Researcher: The target is the HTH-type transcriptional regulator ZntR from Syntrophaceae.

Target sequence: MDAEMPLSKSYFRISEVSKILGVKPYVIRFWESEFKTVRPIRTKADQRLYRKQDVQELLNIKNLLYEELFTIKGAKKQLLARKQTHTLQISESIIRQKLEAMKDGLLQIQELLKSGHNKAG

Starting nanobody sequence: QVQLVESGGGLVQAGDSLRLSCAASGRIGNNDPMGWFRQALGKEREFVAVIFLREGSTYYTDSVKGRFTISRDNAKNTVYLQMNSLKPEDTAVYYCARDNGLSSSDSDSGDGDDYWGQGTQVTVSS

Here is the predicted structure of the unmutated complex.
Amino acid sequence: MDAEMPLSKSYFRISEVSKILGVKPYVIRFWESEFKTVRPIRTKADQRLYRKQDVQELLNIKNLLYEELFTIKGAKKQLLARKQTHTLQISESIIRQKLEAMKDGLLQIQELLKSGHNKAG
Amino acid sequence: QVQLVESGGGLVQAGDSLRLSCAASGRIGNNDPMGWFRQALGKEREFVAVIFLREGSTYYTDSVKGRFTISRDNAKNTVYLQMNSLKPEDTAVYYCARDNGLSSSDSDSGDGDDYWGQGTQVTVSS
Repeated sequence: MDAEMPLSKSYFRISEVSKILGVKPYVIRFWESEFKTVRPIRTKADQRLYRKQDVQELLNIKNLLYEELFTIKGAKKQLLARKQTHTLQISESIIRQKLEAMKDGLLQIQELLKSGHNKAG
Repeated sequence: QVQLVESGGGLVQAGDSLRLSCAASGRIGNNDPMGWFRQALGKEREFVAVIFLREGSTYYTDSVKGRFTISRDNAKNTVYLQMNSLKPEDTAVYYCARDNGLSSSDSDSGDGDDYWGQGTQVTVSS
């Protein structure tokens, strides 16, 4: 049984992550050892603290392995491919945003020229 | 419809080796991990090792890393646990399990659609 991740919580113990994911703690430790993008903080008492981004990555891993039935190797490749697609989409969004800002700036200059022309008249 | 039979346990001295065997009868899916768990007297059952049959990936609890090796023989439908450099702390009943890793609890040995063997005693004297 999966529990919804609290939006305000910053760190999760492995027992909490286990409840969120609906998997046994040893499975989480196994995925941590296989997927290097999951890097919980180790406390002085050697307890694992998972950040929100770690929990989100573990949820993605669970979906790939249990729902989409990838092997570990396949899931690693899929996660890399999906991150590359996200990066490209973000870059395209930034470029569009910059182009819109340049367009707005040119329109402002155009309006200033019109406004100066009208005042002269 | 899957039966698991463990063998190979016994009484040994610290530093000795043992090999446990888990023979499965019936069908075990390639997506179903096979693992070893152990329960010491008065303690909860704890995870020891798992092998994922499809790709052969393995994982071990920290206390046995470098000493224990899980492996399989597909032709005999058998999973092994080679235990080297045994310590008194390894004394327990060892259970073989087919374990899909799902749980409604936060325990390594929680519920699910797991199949378990009857267990084999390993006793390590100092």

Modeller: All the structures and binding effects discussed here are predicted by computation rather than measured in a laboratory.

Researcher: Numbering sequentially along each chain, the first mutant carries G110S in the nanobody's CDR3. How does it compare with the starting design, our reference?

Modeller: Predicted binding is much weaker. Gly110 only grazes target Lys24, and the mutant has no reliable pose, so the contacts do not explain the loss. The loop may need a backbone shape that glycine adopts more easily than serine.

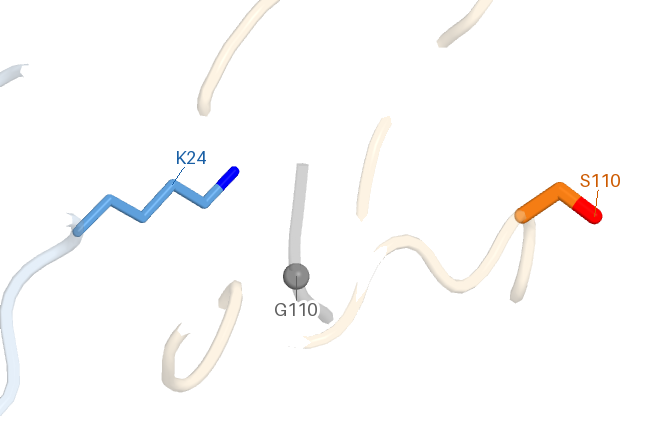
G110S is overlaid on the reference pose near target Lys24, with the old residue gray, the new one orange and the target blue. Each close-up shows one of several predicted models, with close polar atoms joined by dashes; the discussion ignores those that don't recur across predictions.

Researcher: What does D113F, further along CDR3, do?

Modeller: It is expected to reduce affinity. Asp113 has no steady target contact, whereas Phe113 rests against target Tyr26, and the backbone of binder Gly112 gains a hydrogen bond to target Lys24. However, binder Ser103 and Asp106 lose their packing against target Lys24 and Ser15, respectively, and binder Asp108 loses its hydrogen bond to the Tyr26 backbone. The new aromatic contact seems to come at the expense of the rest of the loop.

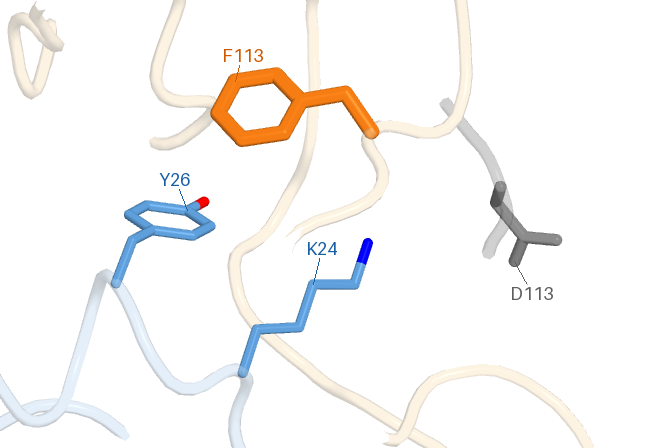
D113F is shown with target Lys24 and Tyr26, with the reference binder laid onto the mutant's pose.

Researcher: And S103D, in the same loop?

Modeller: Predicted binding is weaker. Ser103 lies against target Lys24, and its backbone hydrogen-bonds to that of target Gly22. The mutant cannot be placed with confidence. An acid near a lysine might look attractive, but where the backbones approach so closely, a larger, charged side chain may be hard to accommodate.

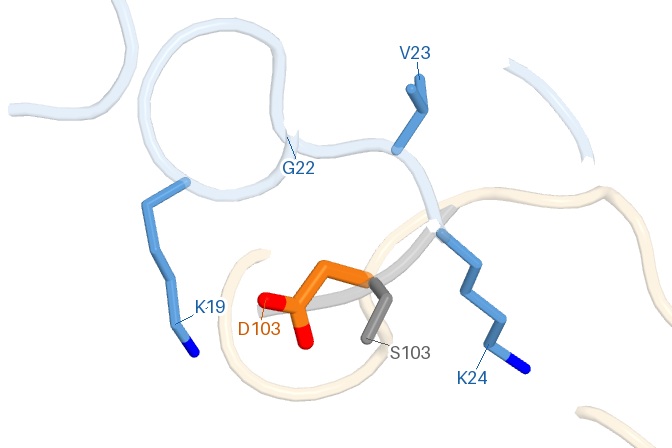
S103D is shown with target Lys19, Gly22, Val23 and Lys24.

Researcher: How does Y59V in CDR2 fare?

Modeller: This substitution is expected to reduce affinity. Tyr59 spans Arg29, Phe30 and Ser33 on a target helix. The mutant's pose is uncertain, but a short, branched valine probably cannot cover the surface that the aromatic ring reaches.

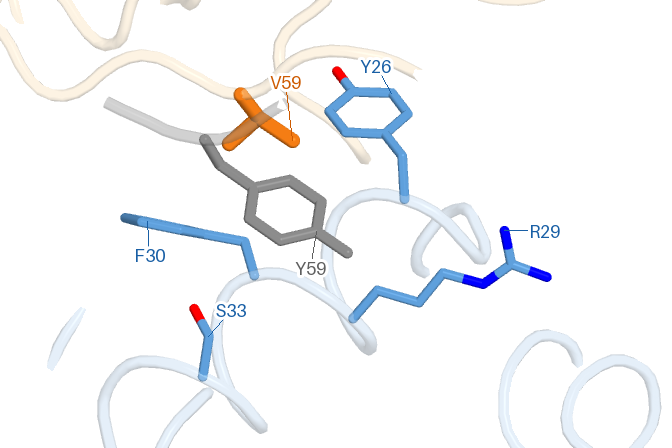
Y59V appears beside target Tyr26, Arg29, Phe30 and Ser33.

Researcher: What about D99G, near the start of CDR3?

Modeller: Predicted binding is far weaker. Asp99 sits against target Lys24 and Tyr26, forming a salt bridge with the lysine and a hydrogen bond with the tyrosine. No dependable pose emerges for the mutant. Glycine removes the carboxylate and may also loosen the base of the loop.

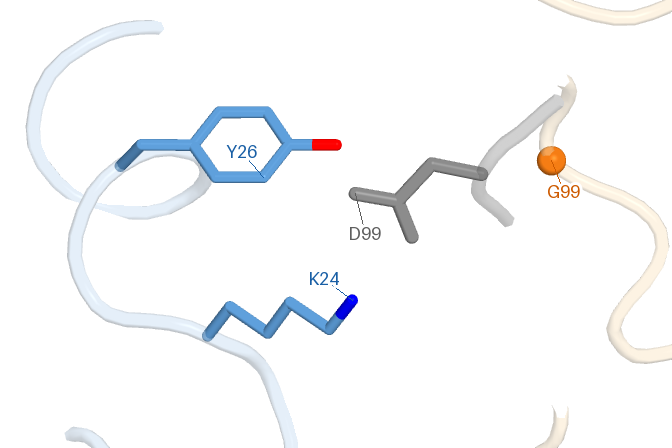
D99G is overlaid on the reference pose with target Lys24 and Tyr26.

Researcher: What happens with D106Y, in the middle of CDR3?

Modeller: Predicted binding is about the same, so the substitution is not kept. Asp106 contacts target Ser15 and Lys19, while Tyr106 contacts Ser18 and Lys19 on the same helix. Binder Arg54 also gains a hydrogen bond to the backbone of target Leu69. This looks like an even exchange, suggesting that position 106 does not need a negative charge.

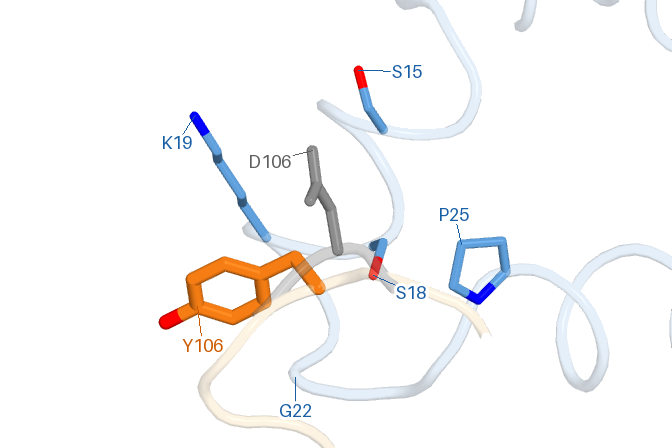
D106Y is shown with target Ser15, Ser18, Lys19, Gly22 and Pro25.

Researcher: And R54K, in CDR2?

Modeller: Affinity is expected to be essentially unchanged, and the reference keeps arginine. Arg54 hydrogen-bonds to the backbone of target Phe70, while Lys54 bonds to that of neighbouring Leu69. Both side chains are long, positively charged hydrogen-bond donors, so either plausibly suits the carbonyls of this target loop.

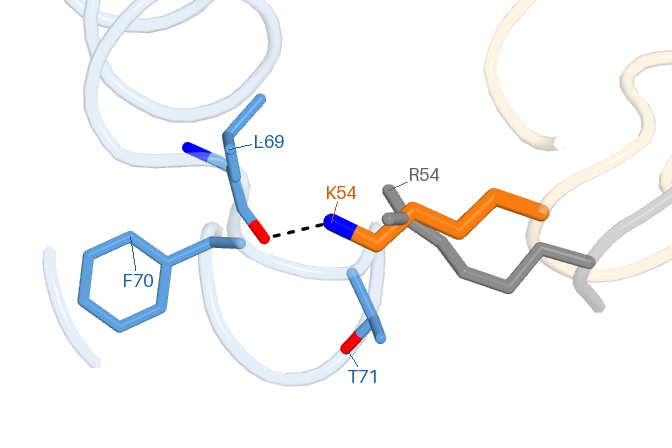
R54K appears beside target Leu69, Phe70 and Thr71.

Researcher: Back in CDR3, what does D99K do?

Modeller: It is expected to reduce affinity greatly. The acid that pairs with target Lys24 and hydrogen-bonds to target Tyr26 becomes a long, positive side chain. The new contacts are unresolved, but losing the salt bridge and bringing like charges together is a likely explanation.

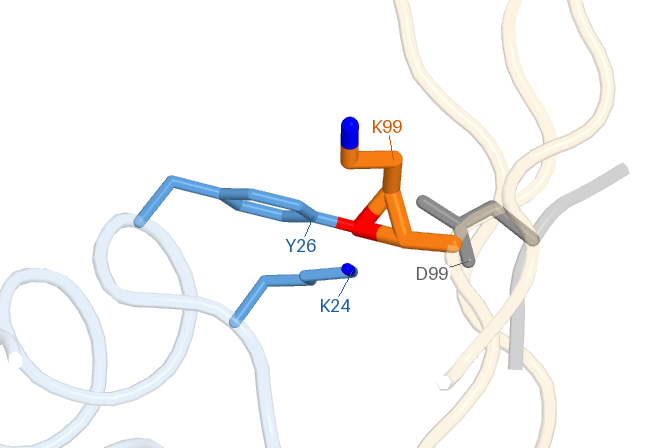
D99K is shown with target Lys24 and Tyr26.

Researcher: How does G101M, also in CDR3, compare?

Modeller: Its predicted binding is much weaker. Gly101 makes a backbone-to-backbone hydrogen bond with target Lys24, and the mutant has no trustworthy pose. A backbone contact can still depend on residue identity: adding a side chain may crowd the approach or change the loop's preferred shape.

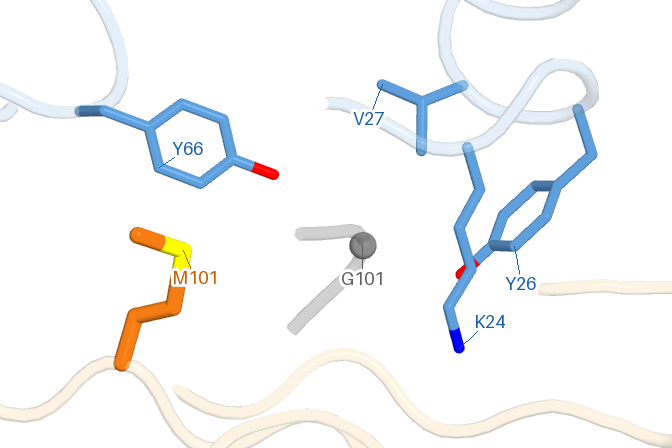
G101M is overlaid on the reference pose with target Lys24, Tyr26, Val27 and Tyr66.

Researcher: What about L102V, next to it?

Modeller: A large reduction in affinity is expected. Leu102 lies against target Tyr66, a good partner for a nonpolar side chain. The mutant's placement is uncertain. Valine is also hydrophobic, but it is shorter and branches closer to the backbone, so it may fall short of the ring or strain the loop.

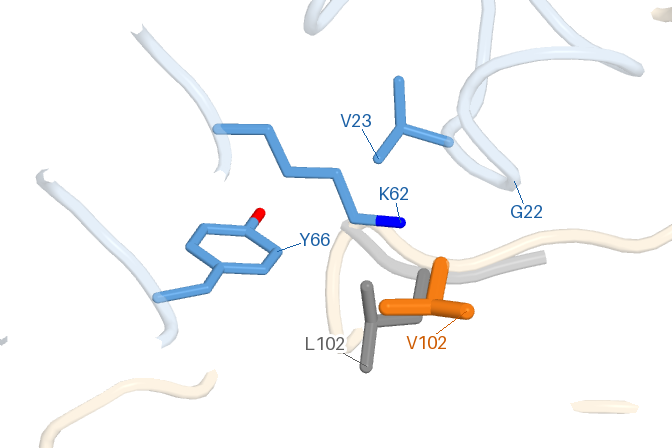
L102V is shown with target Gly22, Val23, Lys62 and Tyr66.

Researcher: And G101R?

Modeller: Predicted binding is far weaker, with no reliable pose to show whether the backbone bond to target Lys24 survives. Arginine could repel that lysine, but neutral methionine also fares badly. The simpler inference is that position 101 needs glycine's small size or backbone freedom.

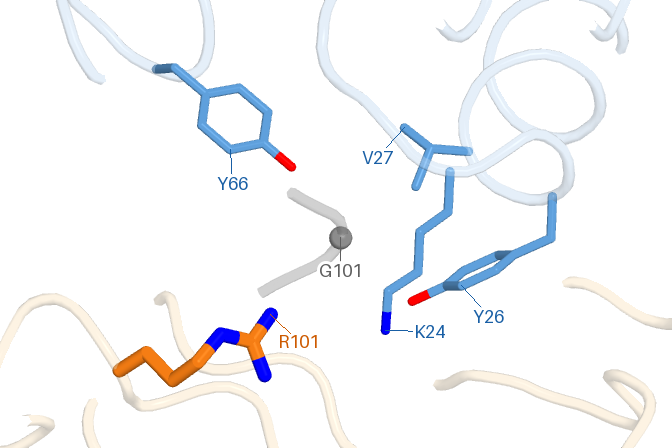
G101R is laid onto the reference pose beside target Lys24, Tyr26, Val27 and Tyr66.

Researcher: What is the effect of R54I in CDR2?

Modeller: It is expected to reduce affinity sharply. The isoleucine side chain cannot replace Arg54's hydrogen bond to the backbone of target Phe70, and the mutant's binding mode is unclear. Since lysine is tolerated, this position appears to need reach and a positive, hydrogen-bonding tip.

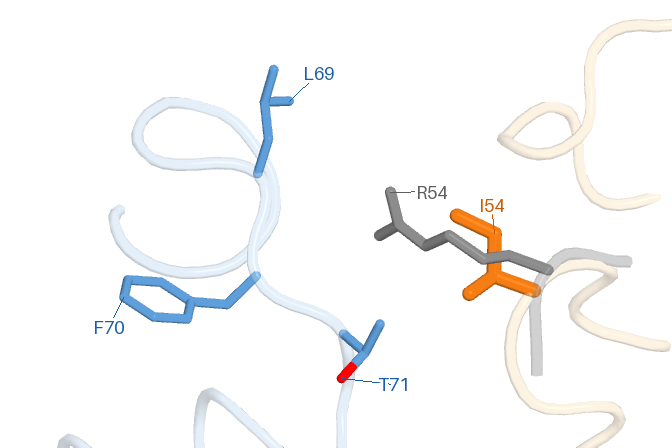
R54I is overlaid on the reference pose with target Leu69, Phe70 and Thr71.

Researcher: How does D99E in CDR3 fare?

Modeller: Predicted binding is weaker, though the loss is smaller than with glycine or lysine. Glutamate keeps the charge but adds a methylene, and its contacts cannot be assigned confidently. Together, these mutants suggest that negative charge helps, while aspartate's length best positions it against target Lys24 and Tyr26.

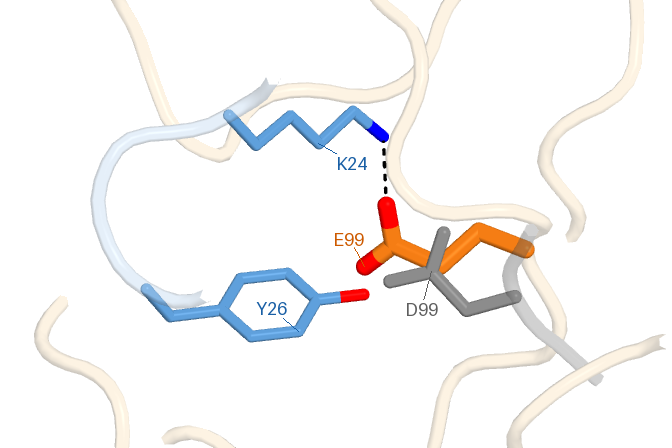
D99E appears beside target Lys24 and Tyr26.

Researcher: And the neighbouring substitution, N100V?

Modeller: That is expected to reduce affinity substantially. Asn100 hydrogen-bonds to target Tyr66 through its own backbone, and the mutant gives no dependable pose. The contacts do not show why the side chain matters, although a branched valine might distort this stretch of CDR3.

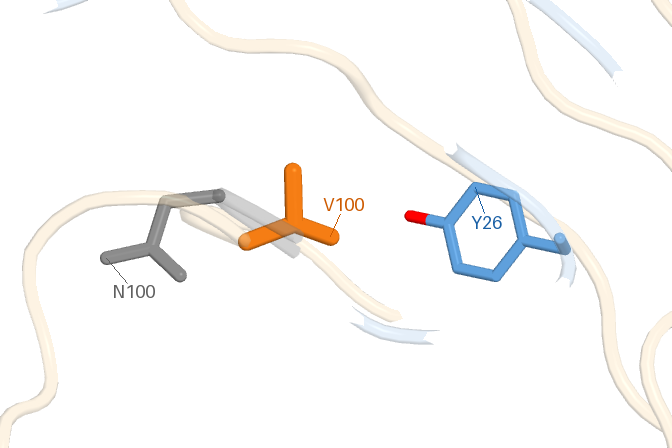
N100V is laid onto the reference pose near target Tyr26.

Researcher: What does P33L in CDR1 do?

Modeller: It is expected to enhance affinity greatly, and this mutant becomes the reference. Pro33 makes no consistent contact, whereas Leu33 nestles against target Tyr26 and Phe30. Binder Phe52 also gains contact with target Ile72, while binder Asp99 stops packing against Tyr26 but keeps its hydrogen bond. Leucine probably extends far enough to cover aromatic surface that proline leaves unused.

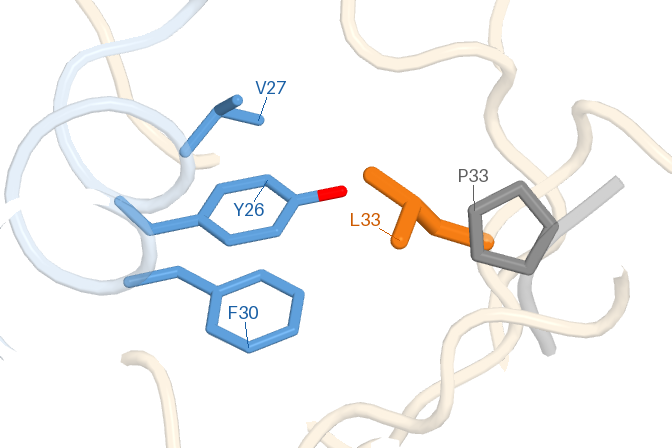
P33L is shown with target Tyr26, Val27 and Phe30.

Researcher: With Leu33 in place, what about S103G in CDR3?

Modeller: Predicted binding is stronger, so the reference now carries both P33L and S103G. Gly103 keeps the backbone hydrogen bond to target Gly22 and replaces serine's packing against target Lys24 with a backbone-to-backbone bond. Binder Val50 gains contact with target Phe30, and binder Ser104 with target Lys19, while binder Asp106 leaves target Ser15 and Lys19. Removing the side chain may let the backbones pair more closely, which also fits the loss with aspartate.

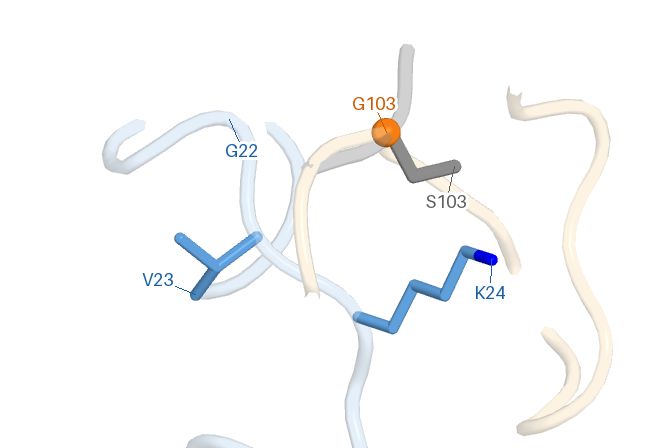
S103G appears beside target Gly22, Val23 and Lys24.

Researcher: How does S107Y in CDR3 compare with that reference?

Modeller: Predicted binding is much weaker, so serine stays. Ser107 only brushes target Pro25, and Tyr107 makes similarly marginal contact with target Gly22, Val23 and Lys24. Meanwhile, binder Phe52 and Arg54 lose their packing against target Phe30 and Thr71, respectively, and binder Asp114 loses its salt bridge with Lys24. The bulky ring seems to shift the binder without finding a useful site of its own.

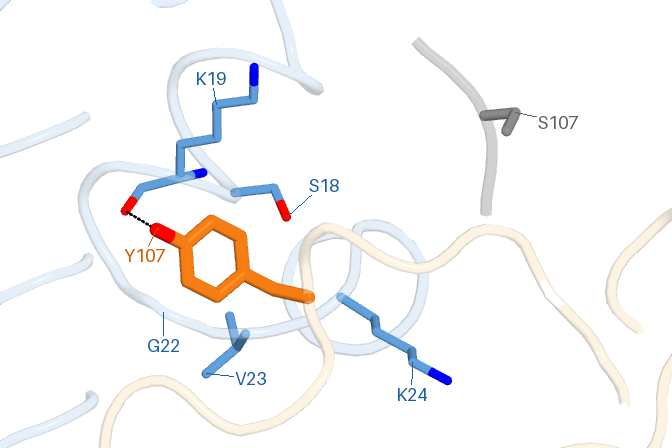
S107Y is shown with target Ser18, Lys19, Gly22, Val23 and Lys24, with the reference binder laid onto the mutant's pose.

Researcher: Which design is best overall?

Modeller: The one carrying P33L and S103G. Its predicted binding is much stronger than the starting design's, and its interface is modelled with confidence.

Final sequence: QVQLVESGGGLVQAGDSLRLSCAASGRIGNNDLMGWFRQALGKEREFVAVIFLREGSTYYTDSVKGRFTISRDNAKNTVYLQMNSLKPEDTAVYYCARDNGLGSSDSDSGDGDDYWGQGTQVTVSS

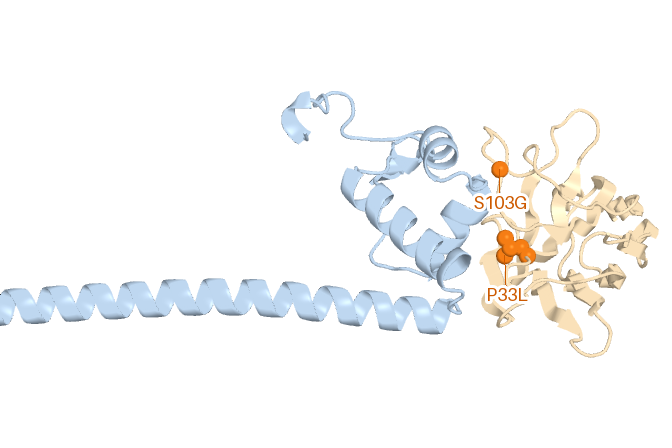
The final complex shows the target in pale blue and the binder in pale orange, with P33L and S103G marked as orange spheres.

Researcher: What does this target want from a binder?

Modeller: The predictions favor hydrophobic cover over target Tyr26 and Phe30. Binder Leu33 and Val50 reach both rings, framework Phe37 and Phe47 meet Tyr26, and binder Phe52 and Tyr59 meet Phe30. Among these, substitutions directly support leucine over proline at 33 and tyrosine over valine at 59. The others rest on modelled contacts alone.

Around target Lys24, the predictions favor acidic partners and close backbone pairing. On the binder, that means aspartate at 99, joined by Asp114, and glycines at 101 and 103. Binder Asn100 and Leu102 hold the same stretch against target Tyr66. For the target loop from Leu69 to Thr71, arginine or lysine suits binder position 54, with binder Glu55 alongside bonding to the backbone of target Ile72.

The predictions argue against replacing binder Asp99, even with glutamate, and against valine at 100 or 102 and isoleucine at 54. They also disfavor added bulk at 101, 103, 107, 110 and 113, although 106 tolerates tyrosine. A new contact appears most useful when it extends the existing hydrophobic patch while leaving CDR3's hydrogen bonds and salt bridges intact.